Interviewer: The target is a DUF3060 domain-containing protein from Mycobacteriaceae, possibly just one domain of it: MSRKAWGTALLAGLLTVPFTVAAPNAAAINDDTHIVGTGITQTLDCHNGTLLVNGSGNTITAFGTCWAVTVQGSSNTVIADTIVNDVTAYGFNQTVIFHNGDPALIDVGRQLGLGNRLAKIP

The starting binder is a nanobody: EVQLVESGGGLVQPGRSLTLSCAASGFTFSGYINGWYRQAPGKQRELVAAIDGGYTNYADSVKGRFTISRDNAKNSIYLQMNSLRPEDTALYYCAALDYDPPGKAYWGQGTQVTVSS

Computed backbone of the complex, before any changes:
């Protein structure tokens, strides 16, 4: 049940962020990039979208700006430049490191006794 | 219906070995992160070992002594426990950890391992 009257005057507040958007945060500006597999090594640009890595042993280098990064599985590594909204990990032995941004860091694997490394690096 | 059935527990002397098995029905193990947890009397349940896509993770207290494995054809996981110690005494649970949606876990009823002279 949506209690939020999205698209009201709050859209005018978007100018307080260096991120300039002519339209509200719609699905088109959060296009997902899906990496699904085992042992994939890839360099990509998130294009302000969400990077989803599902599988095992994948290594992704993400330049540009990612809205969010989600890793699901085991031993996945994401090296990102900028992450804005969140980093979320489900599983174990996964690493998401990034240079810029102040995303929420959500390690569900830690809550299950597993463990991941989610960190901003200089 | 989803079921996880553990077997292979028992009473063993310190320094001996034991193999636990867990068979899954109602779903396919390889679609989940699989694990063994244990709970000793008066303690909280703790992770012993996890396996996903050929990758493994172990609690520090069991590294080098325990080995988790998965047989996809039998829809089963195993825990090989070597060099058993009295502190390994616990009820051992098989788990399947769902990450789509995340945070959900399926548990077996447990199999008792007792290590004593």
């Amino acid at each position: 049940m949506s209690r939020k009257a999205w698209g009201t005057a709050l859209l005018a507040g978007l100018l307080t962020v260096p991120f300039t958007v002519a339209a509200p945060n719609a699905a088109a500006i959060n296009d997902d990039t899906h990496i699904v597999g085992t042992g994939i090594t890839q360099t990509l640009d998130c294009h302000n979208g969400t990077l989803l890595v599902n599988g095992s042993g994948n290594t992704i280098t993400a330049f540009g700006t990612c809205w969010a990064v989600t890793v699901q599985g085991s031993s996945n590594t994401v090296i990102a430049d900028t992450i804005v909204n969140d980093v979320t990990a489900y599983g174990f032995n996964q690493t998401v490191i990034f240079h810029n941004g102040d995303p929420a860091l959500i390690d569900v694997g830690r809550q299950l006794g597993l463990g991941n490394r989610l960190a901003k690096i200089p | 219906e989803v079921q996880l059935v553990e077997s292979g527990g028992g009473l063993v002397q310190p320094g001996r070995s034991l193999t636990l098995s867990c068979a899954a029905s109602g779903f396919t193990f390889s679609g989940y992160i699989n694990g063994w947890y244990r709970q000793a009397p008066g303690k909280q349940r703790e992770l012993v070992a996890a396996i996903d896509g050929g990758y493994t993770n172990y609690a520090d207290s069991v590294k080098g002594r325990f080995t988790i494995s998965r047989d996809n054809a039998k829809n089963s996981i195993y825990l090989q426990m070597n060099s058993l110690r009295p502190e390994d005494t616990a009820l051992y649970y098989c788990a399947a950890l769902d990450y789509d949606p995340p945070g959900k876990a399926y548990w077996g009823q447990g199999t008792q391992v007792t290590v004593s002279s």

Where do they meet?

Designer: At a patch made mostly of target loops. Binder residues Ile33 in CDR1 and Ala50, Asp52, Tyr55 and Asn57 in CDR2 gather around target Phe92. CDR3 reaches target Tyr90 and Leu114, while framework residues Tyr37 and Leu47 meet target Leu112 and Gly113. Numbering is sequential along each chain, not by an antibody scheme. Every structure and binding verdict here comes from computation, not experiment.

Interviewer: What does Ala50Leu + Asn57Glu do to the nanobody?

Designer: It is predicted to be neutral, so the starting design remains the baseline. Both new side chains still touch target Phe92, with Leu50 adding target Leu112 and Glu57 adding target Leu114. However, binder Tyr55 loses Phe92 and binder Leu97 loses Leu114, so gains and losses may cancel.

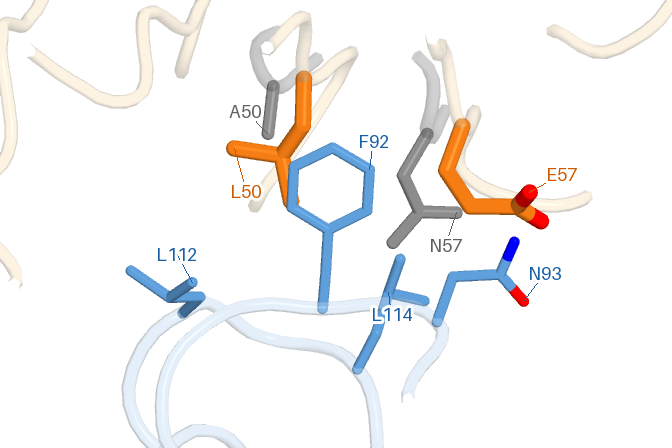
Ala50Leu + Asn57Glu, with old side chains gray, new ones orange, and target Phe92, Asn93, Leu112 and Leu114 blue. Each close-up shows one of several predicted models, with close polar atoms joined by dashes; some don't hold up in repeat predictions, and the text doesn't count them.

Interviewer: What about Tyr55Arg in CDR2?

Designer: Predicted affinity is lower, and Tyr55 stays. Its ring lies against target Ser56, Ser75 and Phe92, a surface that may suit a flat aromatic better than a flexible, charged chain. The variant cannot be placed reliably, so arginine's contacts are unknown.

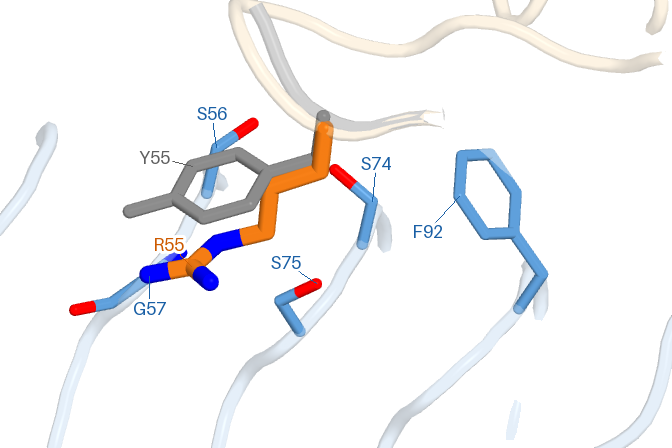
Tyr55Arg laid onto the earlier pose, near target Ser56, Ser75 and Phe92.

Interviewer: And Asp52Phe, in the same loop?

Designer: It is predicted to improve binding and becomes the baseline. Aspartate's side-chain hydrogen bond to target Ser74 goes, but the backbone bond survives, and the ring rests on target Gly73 as well as Ser74 and Phe92. Binder Tyr99 loses target Tyr90. Glycine leaves its backbone exposed, and covering it with a ring probably pays better than burying a charge nearby.

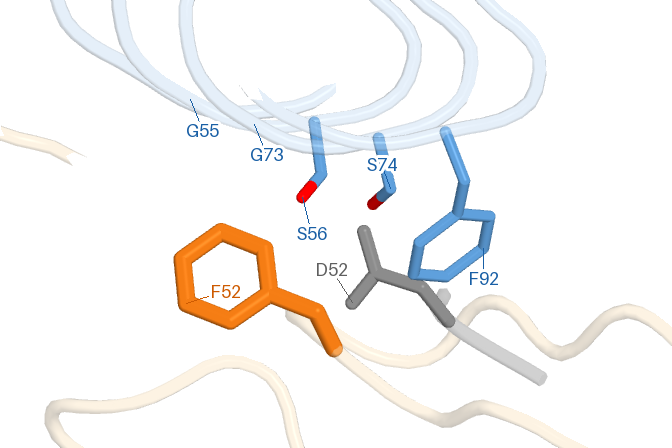
Asp52Phe beside target Gly73, Ser74 and Phe92.

Interviewer: How does Ala50Leu + Tyr99Gln fare?

Designer: It comes out behind in the prediction and is dropped. Leu50 adds target Leu114 to its Phe92 contact. In CDR3, Tyr99 touches target Arg3, Gln72 and Gly73, whereas glutamine gives up Arg3 and hydrogen-bonds to Gln72 and the Gly73 backbone. Binder Leu97 gains target Leu112, and binder Leu47 loses target Gly113. Neither mutation can be blamed alone.

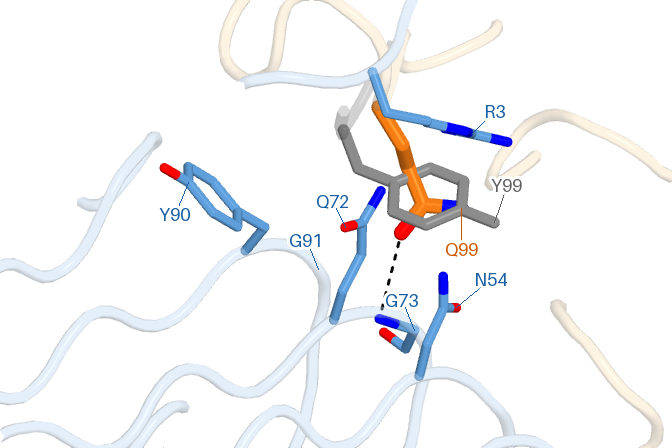
Tyr99Gln with target Arg3, Gln72, Gly73 and Tyr90.

Interviewer: What happens with Asn57Lys?

Designer: Predicted affinity is higher, and lysine is carried forward. Asparagine touches target Phe92 and Asn93, while lysine touches only Phe92, so these contacts don't explain the gain. Its long hydrocarbon stem may lie well against the ring, leaving the charged tip free.

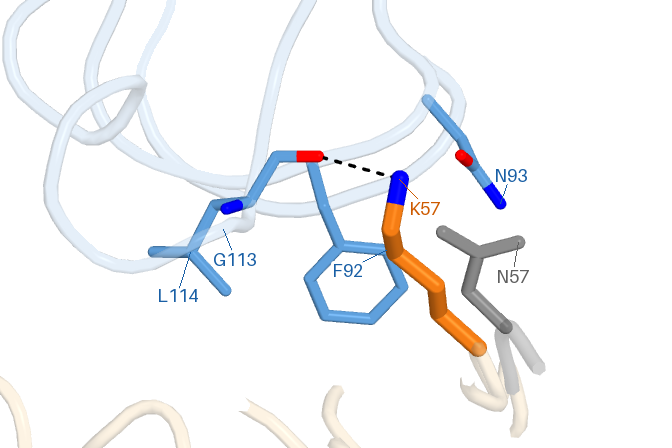
Asn57Lys near target Phe92, Asn93, Gly113 and Leu114.

Interviewer: And Lys57His?

Designer: That is predicted to impair binding severely, so lysine stays. Histidine still meets target Phe92, while binder Leu47 gains target Leu114 and binder Tyr99 loses target Gly73. Such modest shifts hardly account for the drop, though histidine's shorter reach may matter.

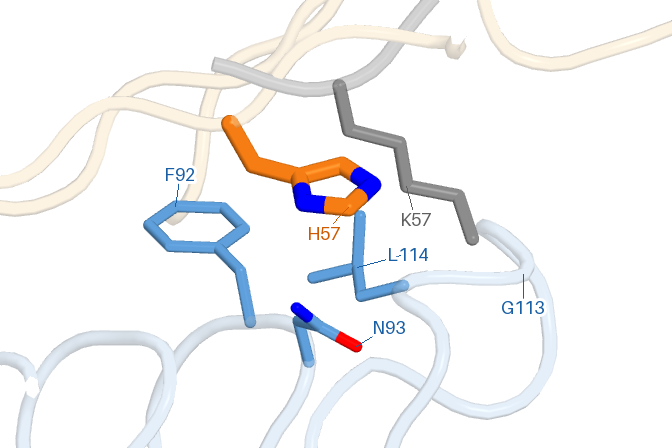
Lys57His near target Phe92, Asn93, Gly113 and Leu114.

Interviewer: What does Ile33His do in CDR1?

Designer: It is predicted to be strongly deleterious and is discarded. Isoleucine sits against target Gly91 and Phe92, and with histidine no dependable binding arrangement emerges. I infer that a polar ring is a poor substitute for a branched hydrocarbon here.

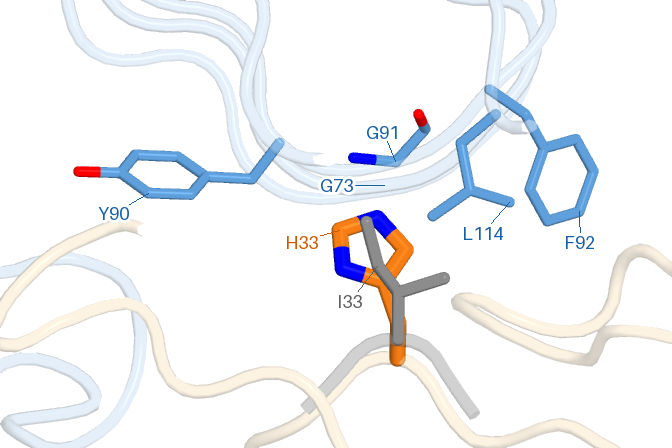
Ile33His with target Tyr90, Gly91, Phe92 and Leu114.

Interviewer: How about Lys57Phe?

Designer: Predicted affinity is far lower, and the baseline holds. Lysine's neighbor, target Phe92, could in principle stack with another ring, but this variant's position on the target is uncertain. A rigid aromatic may not fit where a flexible chain does.

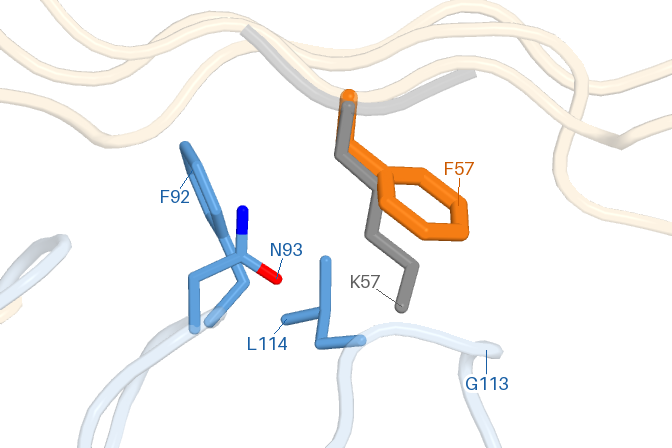
Lys57Phe laid onto the earlier pose, beside target Phe92, Gly113 and Leu114.

Interviewer: And Lys57Val?

Designer: It also comes out far behind in the prediction and is dropped. There is no trustworthy placement to show whether the contact with target Phe92 survives. Hydrophobicity alone seems insufficient to replace lysine's length and amino group.

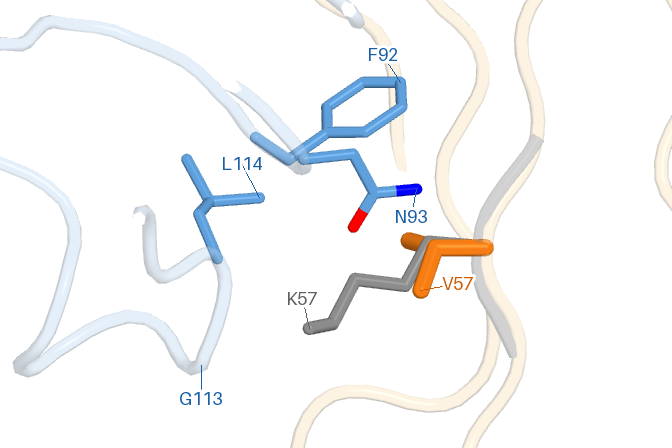
Lys57Val laid onto the earlier pose, beside target Phe92, Gly113 and Leu114.

Interviewer: What comes of Phe52Gln + Gly53Tyr?

Designer: The pair is predicted to impair binding greatly, and neither is kept. Gln52 retains target Gly73, Ser74 and Phe92, hydrogen-bonding to Ser74's side chain and backbone. Tyr53 leans on target Ser56, which glycine only grazes. The contacts look reasonable, so the cost may lie in losing the ring at 52, glycine's flexibility at 53, or both.

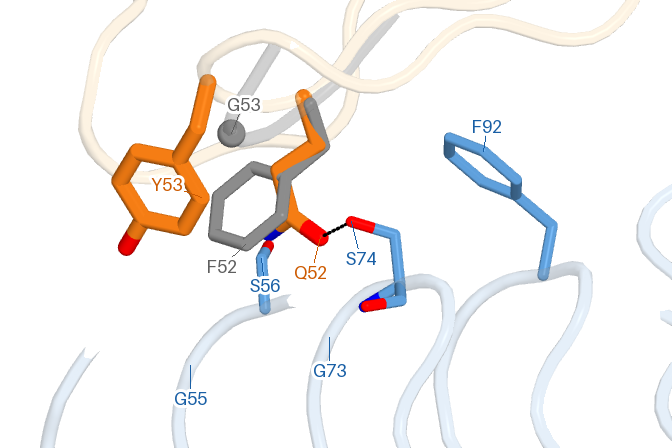
Phe52Gln + Gly53Tyr with target Ser56, Gly73, Ser74 and Phe92.

Interviewer: What about Gly31Asp + Tyr99Leu?

Designer: This variant is predicted to be beneficial and becomes the baseline. Leu99 keeps the contacts tyrosine makes at this stage, with target Gln72, Gly73 and Tyr90, and adds a hydrogen bond from its own backbone to Gln72. The smaller side chain may let CDR3 settle closer. Position 31 in CDR1 has no lasting target contact before or after, but its contribution cannot be separated out.

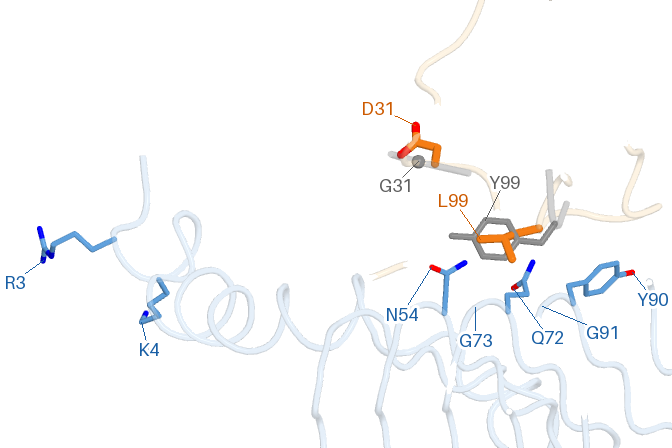
Gly31Asp + Tyr99Leu with target Arg3, Lys4, Gln72, Gly73 and Tyr90.

Interviewer: And Asp98Ser, next door in CDR3?

Designer: Predicted affinity is essentially unchanged, so Asp98 stays. Aspartate has no consistent partner on the target, and serine merely brushes target Tyr90. Binder Pro102 replaces Pro101 against that tyrosine, apparently an even exchange.

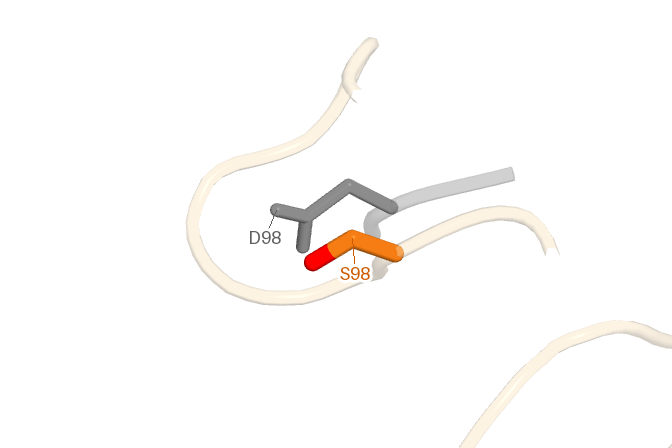
Asp98Ser, with no target residue close enough to be drawn.

Interviewer: How does Gly53Arg fare?

Designer: It comes out far behind in the prediction, and glycine stays. Glycine skims target Ser56 and Ser74, while arginine grazes target Gly37, Thr38, Asn54, Gly55 and Ser56 without settling on any. Binder Leu99 loses target Gly73, and binder Pro102 replaces Pro101 on target Tyr90. The bulk may disturb the loop's fit while offering little in return.

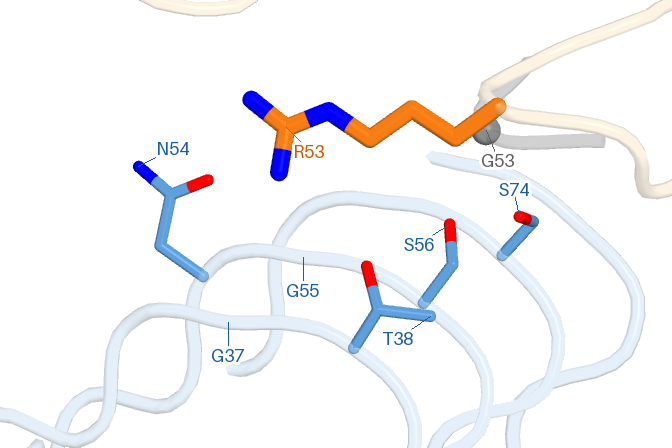
Gly53Arg near target Gly37, Thr38, Asn54, Gly55, Ser56 and Ser74.

Interviewer: What does Ile33Glu + Gly103Lys do?

Designer: Predicted affinity falls sharply, and both are discarded. In the baseline, Ile33 rests on target Gly91 and Phe92, and Gly103 in CDR3 lightly touches target Tyr90 and Val108. The variant yields no reliable complex. A charge in isoleucine's nonpolar setting is a plausible cause, though Lys103 may contribute.

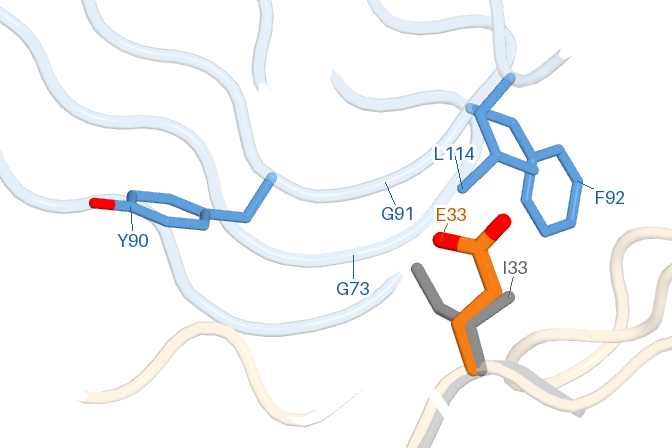
Ile33Glu laid onto the earlier pose, near target Gly91, Phe92 and Leu114.

Interviewer: And Ala50Ile on its own?

Designer: It is predicted to impair binding, so alanine stays. Isoleucine keeps target Phe92 and adds target Leu114, while binder Lys57 gains target Asn93. Extra contacts need not mean a better fit. Crowding is possible, although the neutral Ala50Leu + Asn57Glu variant suggests that any cost of bulk depends on shape or neighbors.

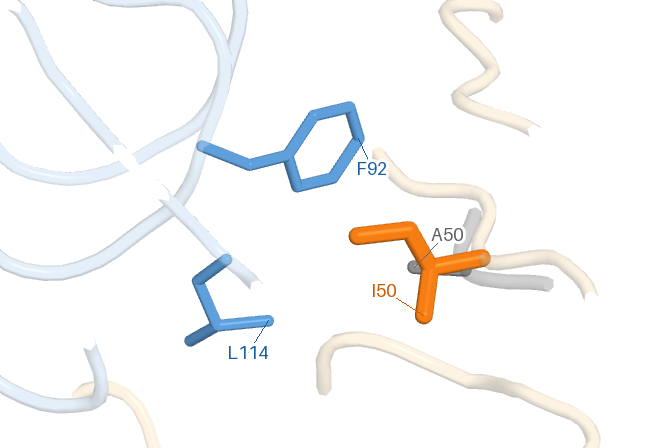
Ala50Ile beside target Phe92 and Leu114.

Interviewer: What happens with Ile33Tyr + Gly53Asn?

Designer: It is predicted to be highly deleterious and is dropped. The nanobody is modelled in a different pose, with Tyr33 leaving target Gly91 and Phe92 for target Ile97, Ile121 and Pro122, and hydrogen-bonding to the Pro122 backbone. Asn53 finds no stable contact. Either mutation, or both, may spoil the original fit.

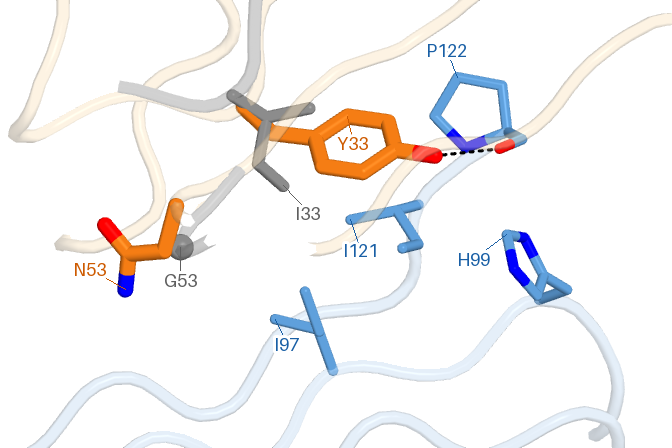
Ile33Tyr + Gly53Asn, with the old binder laid onto the new pose, near target Ile97, His99, Ile121 and Pro122.

Interviewer: How about Phe52Val?

Designer: Predicted affinity is much lower, and phenylalanine stays. Valine still touches target Ser74 and Phe92 but loses the backbone hydrogen bond to Ser74, and both it and binder Leu99 lose target Gly73. This suggests that the ring's breadth matters, beyond its being nonpolar.

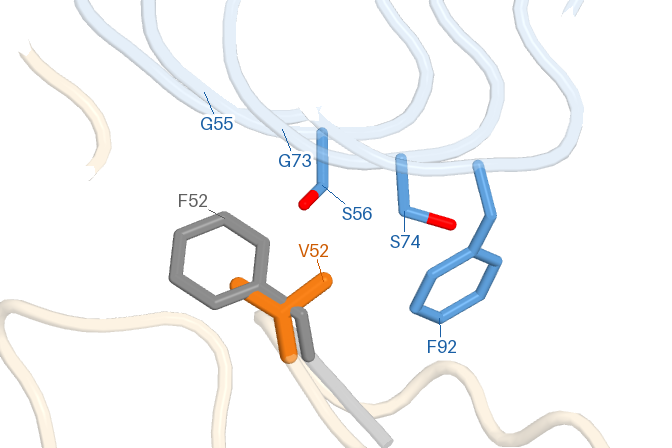
Phe52Val beside target Gly73, Ser74 and Phe92.

Interviewer: And Gly54Glu + Leu97Val?

Designer: It comes out ahead in the prediction and becomes the baseline. In CDR2, Gly54 has no persistent contact, and glutamate just brushes target Ser56. In CDR3, valine sits against target Leu112 and Leu114, as leucine does. A snugger hydrophobic fit is possible, but the contacts reveal neither the cause nor the mutation responsible.

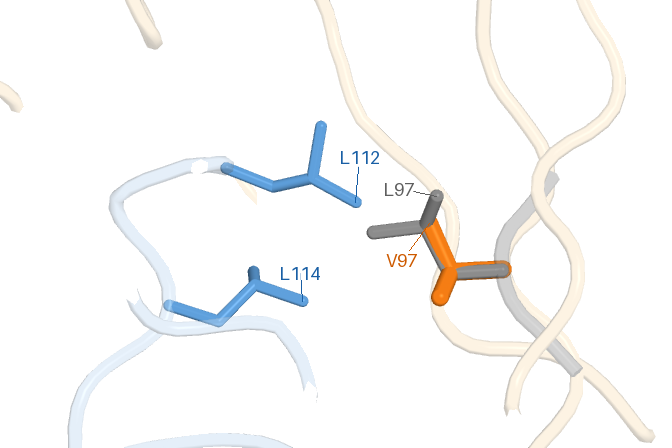
Leu97Val beside target Leu112 and Leu114.

Interviewer: Which design is best overall?

Designer: That one, carrying Gly31Asp + Asp52Phe + Gly54Glu + Asn57Lys + Leu97Val + Tyr99Leu. Its predicted binding is far better than the starting design's, and its interface is modelled with confidence. Its sequence is: EVQLVESGGGLVQPGRSLTLSCAASGFTFSDYINGWYRQAPGKQRELVAAIFGEYTKYADSVKGRFTISRDNAKNSIYLQMNSLRPEDTALYYCAAVDLDPPGKAYWGQGTQVTVSS

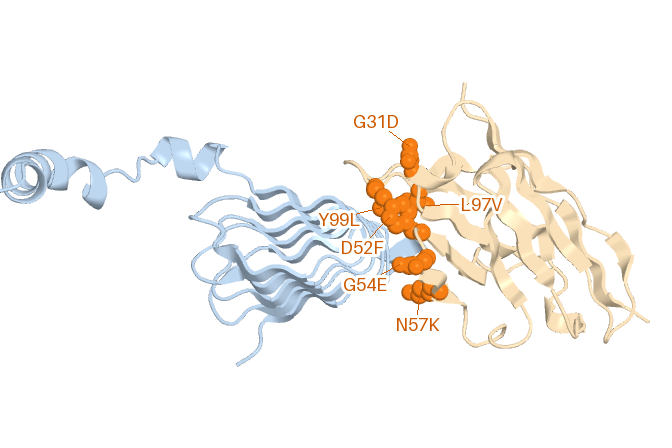
The whole final complex, with the target pale blue, the binder pale orange and side chains that differ from the start as orange spheres.

Interviewer: What does this target want from a binder?

Designer: The predictions favor a close, largely nonpolar fit around target Phe92: a branched aliphatic Ile33, a small Ala50, an aromatic Phe52 and the long stem of Lys57. In the final model, Lys57 also hydrogen-bonds to the backbone of target Gly113 and Leu114, which may explain its advantage. Phe52 covers target Gly55 and Gly73 and keeps its backbone bond to Ser74, while the ring of binder Tyr55 lies over target Ser56, Gly57 and Ser75.

Around that center, they favor hydrophobic cover for target Leu112 through Leu114, supplied by binder Val97 and the framework residues Tyr37, Leu47 and Trp107, though no variant tests the framework. Binder Leu99 and Pro101 meet target Tyr90, and binder Asp100 and the Leu99 backbone hydrogen-bond to target Gln72. The mutations at 31, 54, 97 and 99 are supported only as pairs.

The predictions disfavor polar replacements for Ile33, larger residues at Gly53, removing the rings at 52 or 55, isoleucine at 50, and short or ring-shaped substitutes for Lys57. Added contacts or hydrogen bonds alone do not reliably raise predicted affinity, and side-chain shape appears to matter more.